# Tuning a minibinder against the Rho-binding antiterminator

The target is the Rho-binding antiterminator from Gammaproteobacteria.

Target sequence: MSNILRCDLHDYLEIACLYQYQTTLVLSSGEQYSGVPKTTITKNRDGVKYEVLVVDCEGGQVKEIELLRLKSMHVETPHAKFTDVSFI

Starting binder: SEELKEILKLLDKIAKYINEGELRLANKYAQRLAKLLDDEEMKDFVKEIAEGIKNPEQFEAVLAKLKYLEKKLKEQ

Predicted complex (target, then binder):
């Protein structure tokens, strides 16, 4: 099993970060976050690498969301290159 | 392995973005590649690739380095 997000799906996140899209992110848990993706980073916990998306959320909160927990992204920004992405 | 397959696709994406002139995305994926690799010598090699992306005069060399790295990874 892969512990990294497929490159095709990762592209959508990088594009959203590059163009600073306003998004609504839904996690597999059902949790939702609205905000602007800023970057992806790779972290290490107990020798296991994982990737997170850094999101500037409404109200000034910064959230780190593990990429493999993402279910979907909806882009609110008008005239974006894409609107809806499924990560599952 | 599935992780190796995604790493090899990442090499293709870096080359694609260089050819399309999306140099910020190409550099970001080179950085992702360096962090995903375990071998420190390969990490340093990818960092050289990332520096070469900043200089259009080096694009042919960068693409050749990407091809070389692909071959080394397949030998694992």

All structures and effects described here are computed, so they may not match real binding.

## Helix 2 and its surroundings

The first trial is Lys28Arg, in binder helix 2, where the lysine rests against target Glu14 and hydrogen-bonds to target Thr39 and the Thr40 backbone. This substitution is worth a look, because it is predicted to improve binding. Arg28 gives up the threonine bonds but forms a salt bridge with Glu14, probably helped by its long reach and broad, charged tip. The variant becomes the parent sequence, the design on which further substitutions are made.

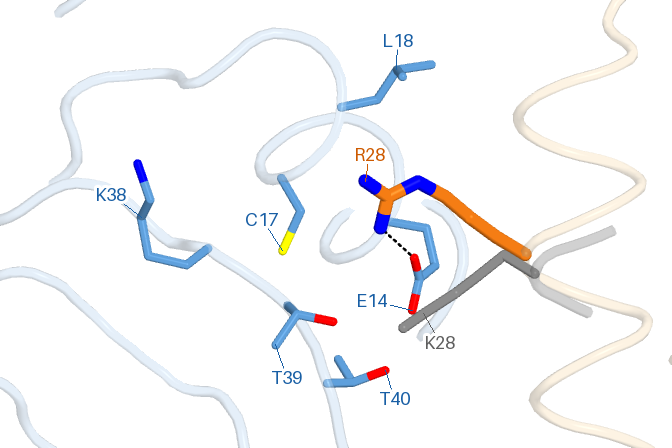
Lys28Arg near target Glu14, Thr39 and Thr40, with the old side chain gray, the new one orange and target residues blue. Here and below, any dashes link polar atoms that lie close in one sampled model; the text counts only contacts that most of the models share.

Trial 2 combines Glu3Asn, Glu6Asp and Asp38Ser. Binder Glu3 only grazes the target, Glu6 lies against target Ile4 and Arg6 and bonds to the Cys7 backbone, and Asp38 pairs with target Lys49. With these substitutions, the modelled complex seems far more loosely bound. No reliable pose emerges. Shorter side chains and a lost charge pair are plausible causes, and the parent stays.

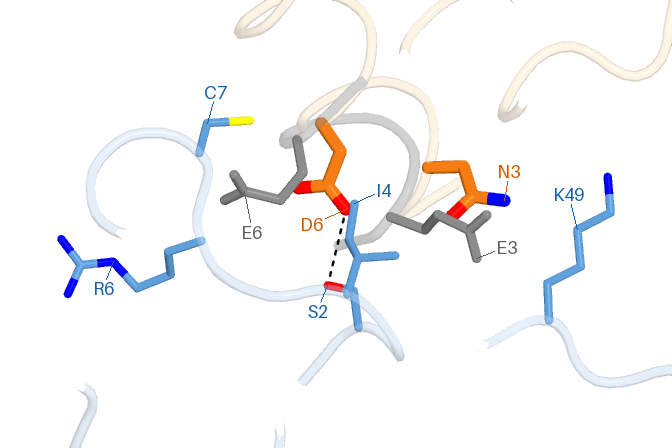
Glu6Asp and Glu3Asn near target Ser2, Ile4, Arg6, Cys7 and Lys49.

Trial 3 reverses two charges with Glu2Arg and Lys35Glu. Binder Glu2 brushes target Ser2, while Lys35 leans on Thr42 in a target strand. For the binder carrying both, predicted association is favored over the parent. Glu35 hydrogen-bonds to Thr42, and binder Arg28 bonds to target Thr39 and Thr40. Arg2 finds no stable partner, which points toward position 35 without isolating it. Both are kept.

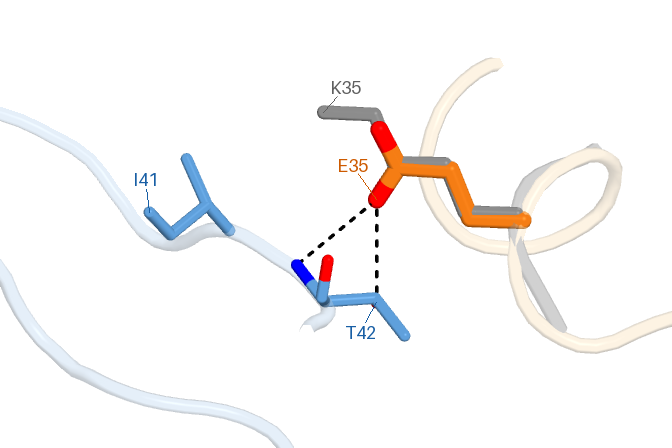
Lys35Glu beside target Ile41 and Thr42.

Trial 4 makes Tyr17Leu, Ile18Val and Glu35Asn. Binder Tyr17 hydrogen-bonds to target Asp11, Ile18 has no steady contact, and Glu35 has its bonds to target Thr42. Here predicted binding improves, and all three carry forward. Leu17 and Val18 make no lasting contact, and Asn35 still packs against Thr42 without bonding to it. Binder Lys13 gains a salt bridge to target Asp8, but with several other contacts lost, the gain has no clear explanation.

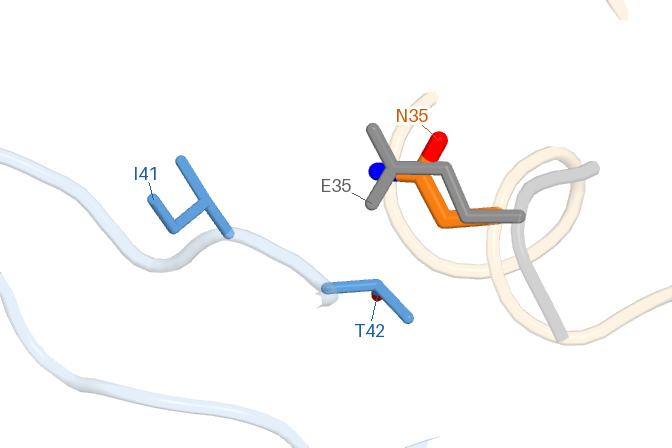
Glu35Asn beside target Ile41 and Thr42.

## The helical face and its outskirts

Trial 5 introduces Glu6Gln, Lys13His and Met42Phe. Binder Glu6 contacts target Ile4, Arg6 and Cys7, Lys13 forms salt bridges with target Asp8 and Asp11, and Met42 in helix 3 has no steady contact. If the binder takes on these substitutions, its engagement will likely be enhanced. Gln6 packs against target Met1 and Ile4 and bonds to the Ile4 backbone. His13 rests on Cys7 and hydrogen-bonds to Asp11, while Phe42 stays out of the interface. Binder Arg2 and Glu3 also bond to target Asn3 and Met1, so a better hold on the target's N-terminal loop may contribute. All three join the parent.

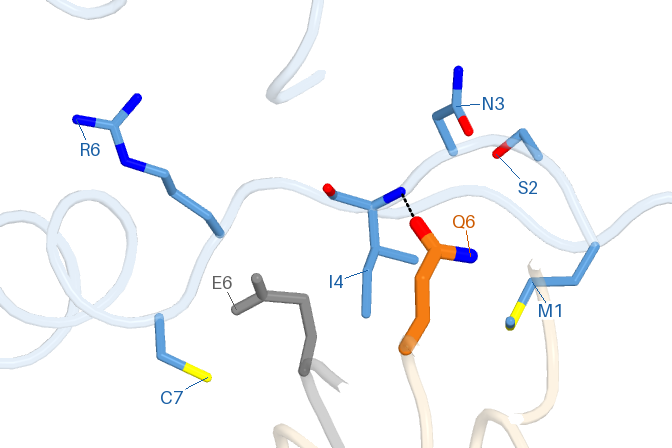
Glu6Gln near target Met1, Asn3, Ile4, Arg6 and Cys7.

Trial 6 is Tyr68Glu, at a position in binder helix 4 with no steady target contact. No appreciable effect on affinity is expected. The glutamate finds no partner either, which probably explains the indifference. The parent keeps Tyr68.

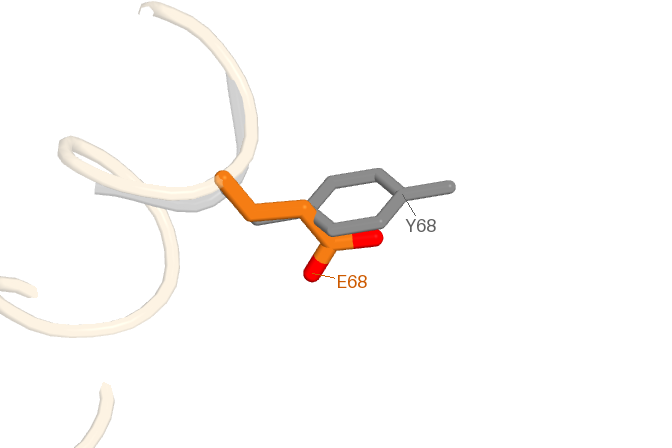
Tyr68Glu, with no target residue close enough to be drawn.

Trial 7 brings together Ile7Met, Leu10Val and Tyr29Phe. Binder Ile7 and Leu10 cover target Met1 and Ile4. Tyr29 nestles against Cys7, His10 and Asp11 in a target helix, hydrogen-bonding to Asp11 and the nearby backbone. The set is instructive because it is predicted to impair binding severely. It yields no dependable pose and is dropped. Phenylalanine lacks tyrosine's bonding hydroxyl, a likely cost, though altered packing in helix 1 may share the blame.

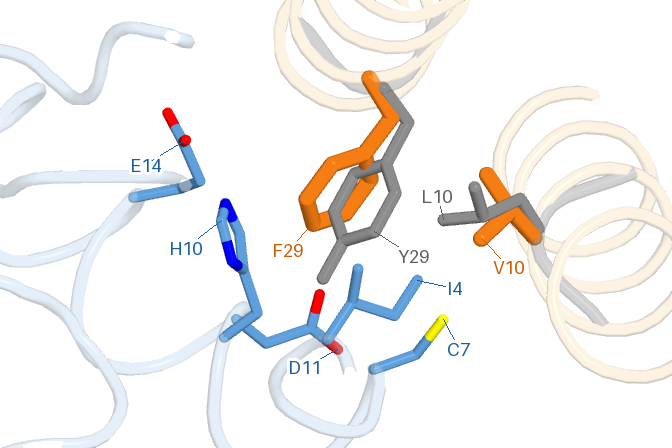
Tyr29Phe and Leu10Val, laid onto the parent's pose, near target Ile4, Cys7, His10 and Asp11.

Trial 8 tests Ile7Pro, Leu10Tyr and Arg32Lys. Besides the two hydrophobic contacts just described, it alters binder Arg32, which bonds to target His10 and the Leu5 backbone and forms a salt bridge with Glu51. The modelled complex seems much more loosely bound. Pro7 loses Met1, Tyr10 moves to target His10 and Glu51, and Lys32 turns to Glu14 and Thr40. Proline may distort helix 1, and the bulky tyrosine appears to occupy the arginine's former site. None is kept.

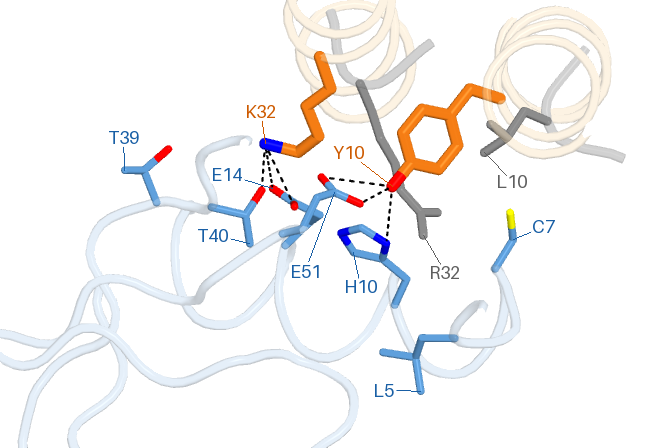
Arg32Lys and Leu10Tyr near target Leu5, His10, Glu14, Thr40 and Glu51.

## From helix 2 to the loop, and neighboring contacts

Trial 9 is Arg28Thr alone. The binder's arginine now links target Glu14 with Thr39 and Thr40. For this variant, predicted association is strongly disfavored relative to the parent. Thr28 still touches Glu14 but makes neither the salt bridge nor the hydrogen bonds. Together with the lysine comparison, this suggests that the site wants a long, positive side chain. Arg28 stays.

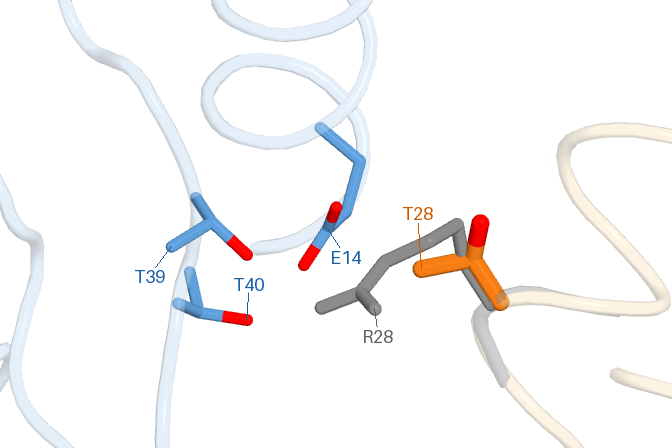
Arg28Thr near target Glu14, Thr39 and Thr40.

Trial 10 pairs Gln6Gly with Leu37Val. Binder Gln6 holds target Met1 and Ile4, and Leu37, in the loop after helix 2, bonds through its backbone to target Lys49. Predicted binding worsens sharply, and the pair is discarded. Val37 keeps the backbone bond, whereas Gly6 hardly reaches Ile4. Glycine is the likelier culprit, since it removes the side chain and tends to loosen helices.

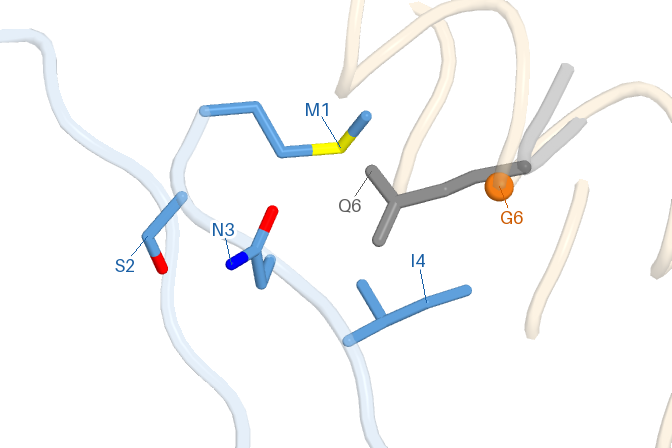
Gln6Gly near target Met1, Ser2, Asn3 and Ile4.

Trial 11 makes Leu36Glu and Lys43Ile. Binder Leu36 sits against target Met1, Ile4 and Glu51, while Lys43 lies near the like charge of target Lys49. If the binder takes on both, its engagement will likely be badly impaired. No trustworthy pose remains. Placing an acid beside hydrophobic residues and another acid may outweigh any relief of lysine repulsion. The parent is unchanged.

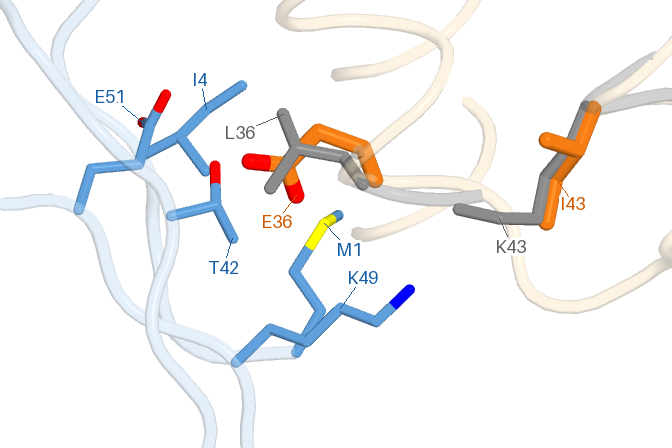
Leu36Glu and Lys43Ile, laid onto the parent's pose, near target Met1, Ile4, Lys49 and Glu51.

Trial 12 is Asn35Leu. The binder's asparagine packs against target Thr42, and its backbone bonds to Lys49. The expected effect on affinity is strongly detrimental. Leu35 retains both contacts, so they do not explain the drop, although binder residues 6, 10 and 36 lose some packing. A polar side chain may suit this spot better, and Asn35 remains.

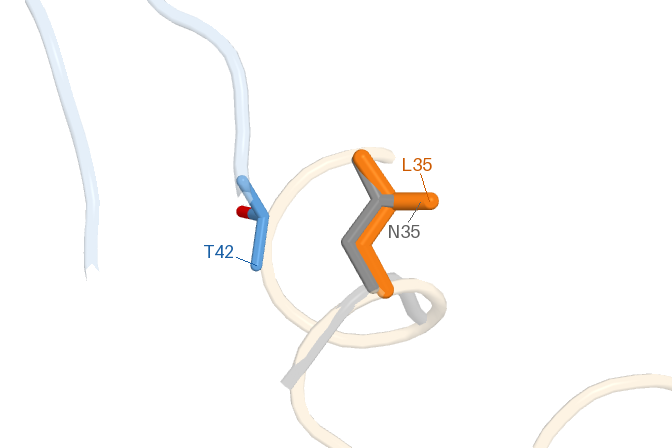
Asn35Leu beside target Thr42.

Trial 13 combines Leu25Val and Arg32Leu. Binder Leu25 lies on target Glu14 and Ile15, and Arg32 ties together target Leu5, His10 and Glu51. The pair deserves a look because it is predicted to weaken binding greatly. The complex has no convincing pose, and the variant is set aside. Leucine cannot supply arginine's polar bonds, and valine may fall short of the target helix.

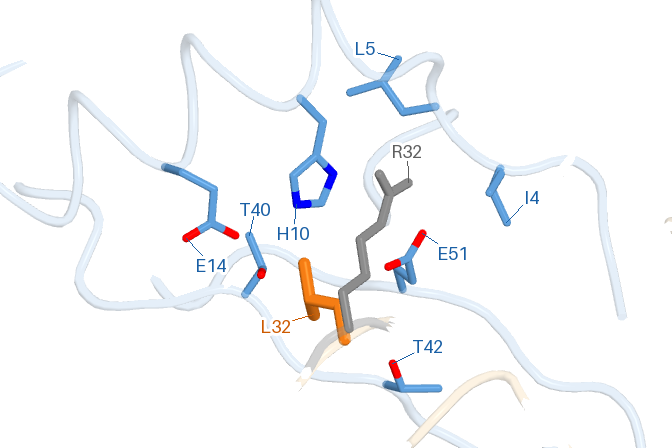
Arg32Leu, laid onto the parent's pose, near target Leu5, His10 and Glu51.

## Around the target's N-terminal loop and nearby helix

Trial 14 makes Arg2Lys, Glu3Asp and Gln6Leu. These binder residues hydrogen-bond to target Asn3, the Met1 backbone and the Ile4 backbone, respectively. With the substitutions, the modelled complex seems far less tightly bound. Lys2 has no stable contact, Asp3 only packs against Met1, and Leu6 scarcely touches it. The loop probably needs polar partners with enough reach, so the parent stands.

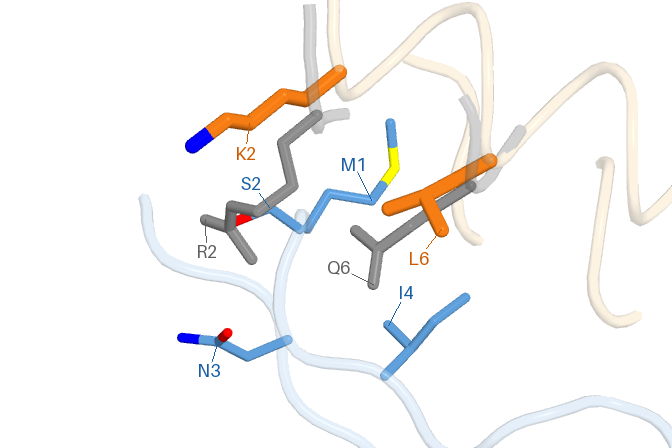
Gln6Leu and Arg2Lys near target Met1, Ser2, Asn3 and Ile4.

Trial 15 tests Arg32Leu, Asn35Trp and Leu36Tyr. Binder Arg32 bonds to target Leu5, His10 and Glu51, Asn35 meets Thr42, and Leu36 touches Met1, Ile4 and Glu51. Predicted association is heavily disfavored relative to the parent. Trp35 spreads over target Thr42, Lys43 and Lys49, and Tyr36 bonds to Glu51, but Leu32 merely touches Glu51. The new aromatic contacts apparently cannot replace the arginine's network, and their bulk may itself disturb the fit. All three are dropped.

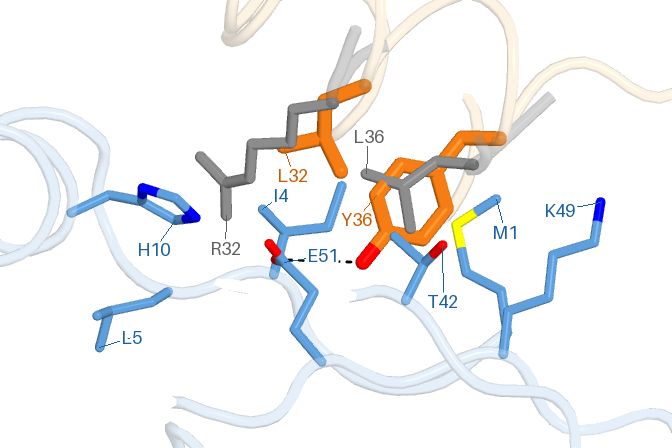
Leu36Tyr and Arg32Leu near target Ile4, Leu5, His10, Lys49 and Glu51.

Trial 16 pairs Glu3Arg with Gln6Leu, replacing the binder residues that bond to the backbone of target Met1 and Ile4. Predicted binding falls steeply, with no settled pose. Leucine's side chain cannot hydrogen-bond, a likely weakness shared with trial 14, though the charge reversal may also matter. Neither is kept.

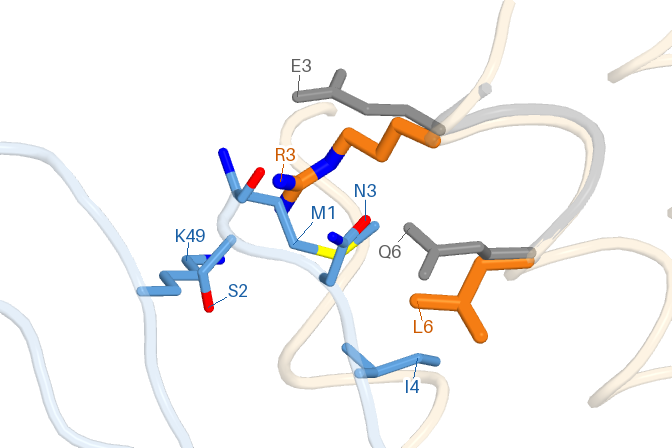
Gln6Leu and Glu3Arg, laid onto the parent's pose, near target Met1, Asn3, Ile4 and Lys49.

Trial 17 makes His13Glu and Phe59Ala. Binder His13 rests on target Cys7 and bonds to Asp11, while Phe59 in helix 4 has no steady contact. If the binder takes on both, its engagement will likely be much weaker. Glu13 still touches Cys7 but brings a negative charge close to Asp11, where lysine and histidine can both make favorable bonds. Repulsion is a plausible cause, although Ala59, which makes no contact, could affect the binder's fold. The parent stays.

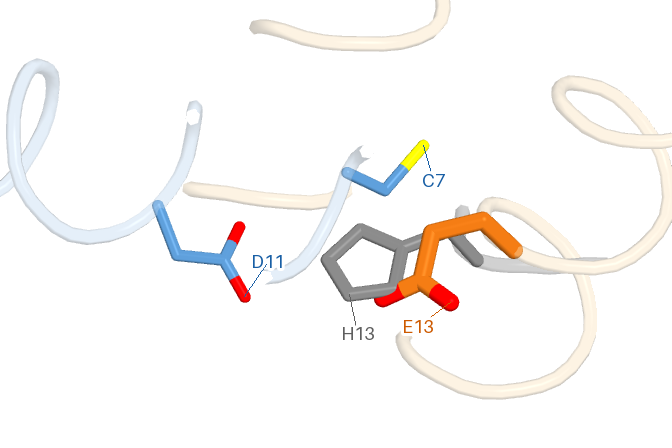
His13Glu beside target Cys7 and Asp11.

Trial 18 combines Lys9Asp and Leu10Ile. Binder Lys9 grazes target Cys7, and Leu10 packs against target Ile4. The expected effect on affinity is beneficial, and both are kept. The new residues touch the same partners, while binder Arg2 takes over from Glu3 in bonding to the target's Met1 backbone. These small shifts leave the gain unexplained.

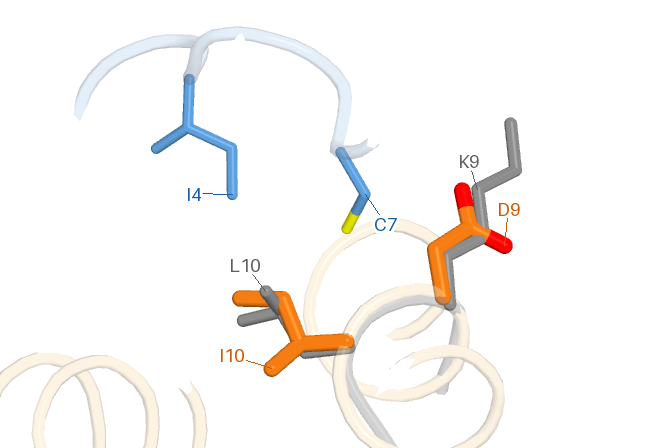
Leu10Ile and Lys9Asp near target Ile4 and Cys7.

## What the target wants from a binder

The trial 18 variant is the best design overall, with a confidently modelled interface and far better predicted binding than the start.

Final binder: SRELKQILDILDHIAKLVNEGELRLANRYAQRLANLLDDEEFKDFVKEIAEGIKNPEQFEAVLAKLKYLEKKLKEQ

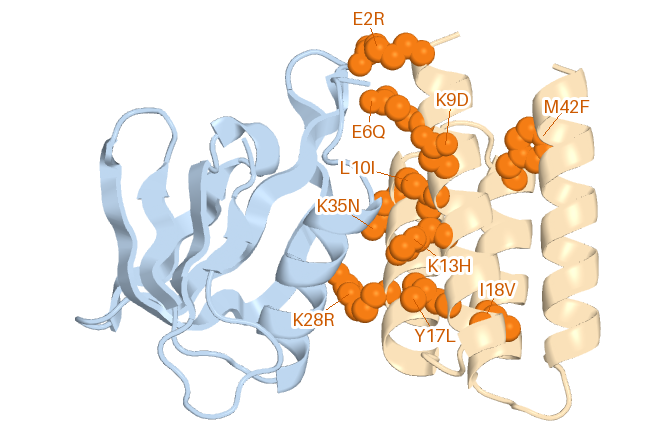
The final complex, with the target pale blue, the binder pale orange and side chains that differ from the start as orange spheres.

The predictions favor long, positive side chains on binder helix 2. Arg28, the best isolated case, spans target Glu14, Thr39 and Thr40, and Arg32 links target Leu5, His10 and Glu51. Tyr29 and His13 offer hydrogen bonds to target Asp11, while Leu25 covers target Ile15 and Leu18.

At the target's N-terminal loop, they favor polar Arg2 and Gln6 alongside aliphatic Ile7, Ile10 and Leu36, which cover target Met1 and Ile4. Binder position 35 does well with a polar residue such as asparagine beside target Thr42, and the following backbone and Asp38 hold target Lys49.

The predictions disfavor threonine at binder position 28 and leucine at 35. Evidence from combined substitutions also argues against acids at 13 or 36, replacing Tyr29 or Arg32, glycine or leucine at 6, and proline within helix 1.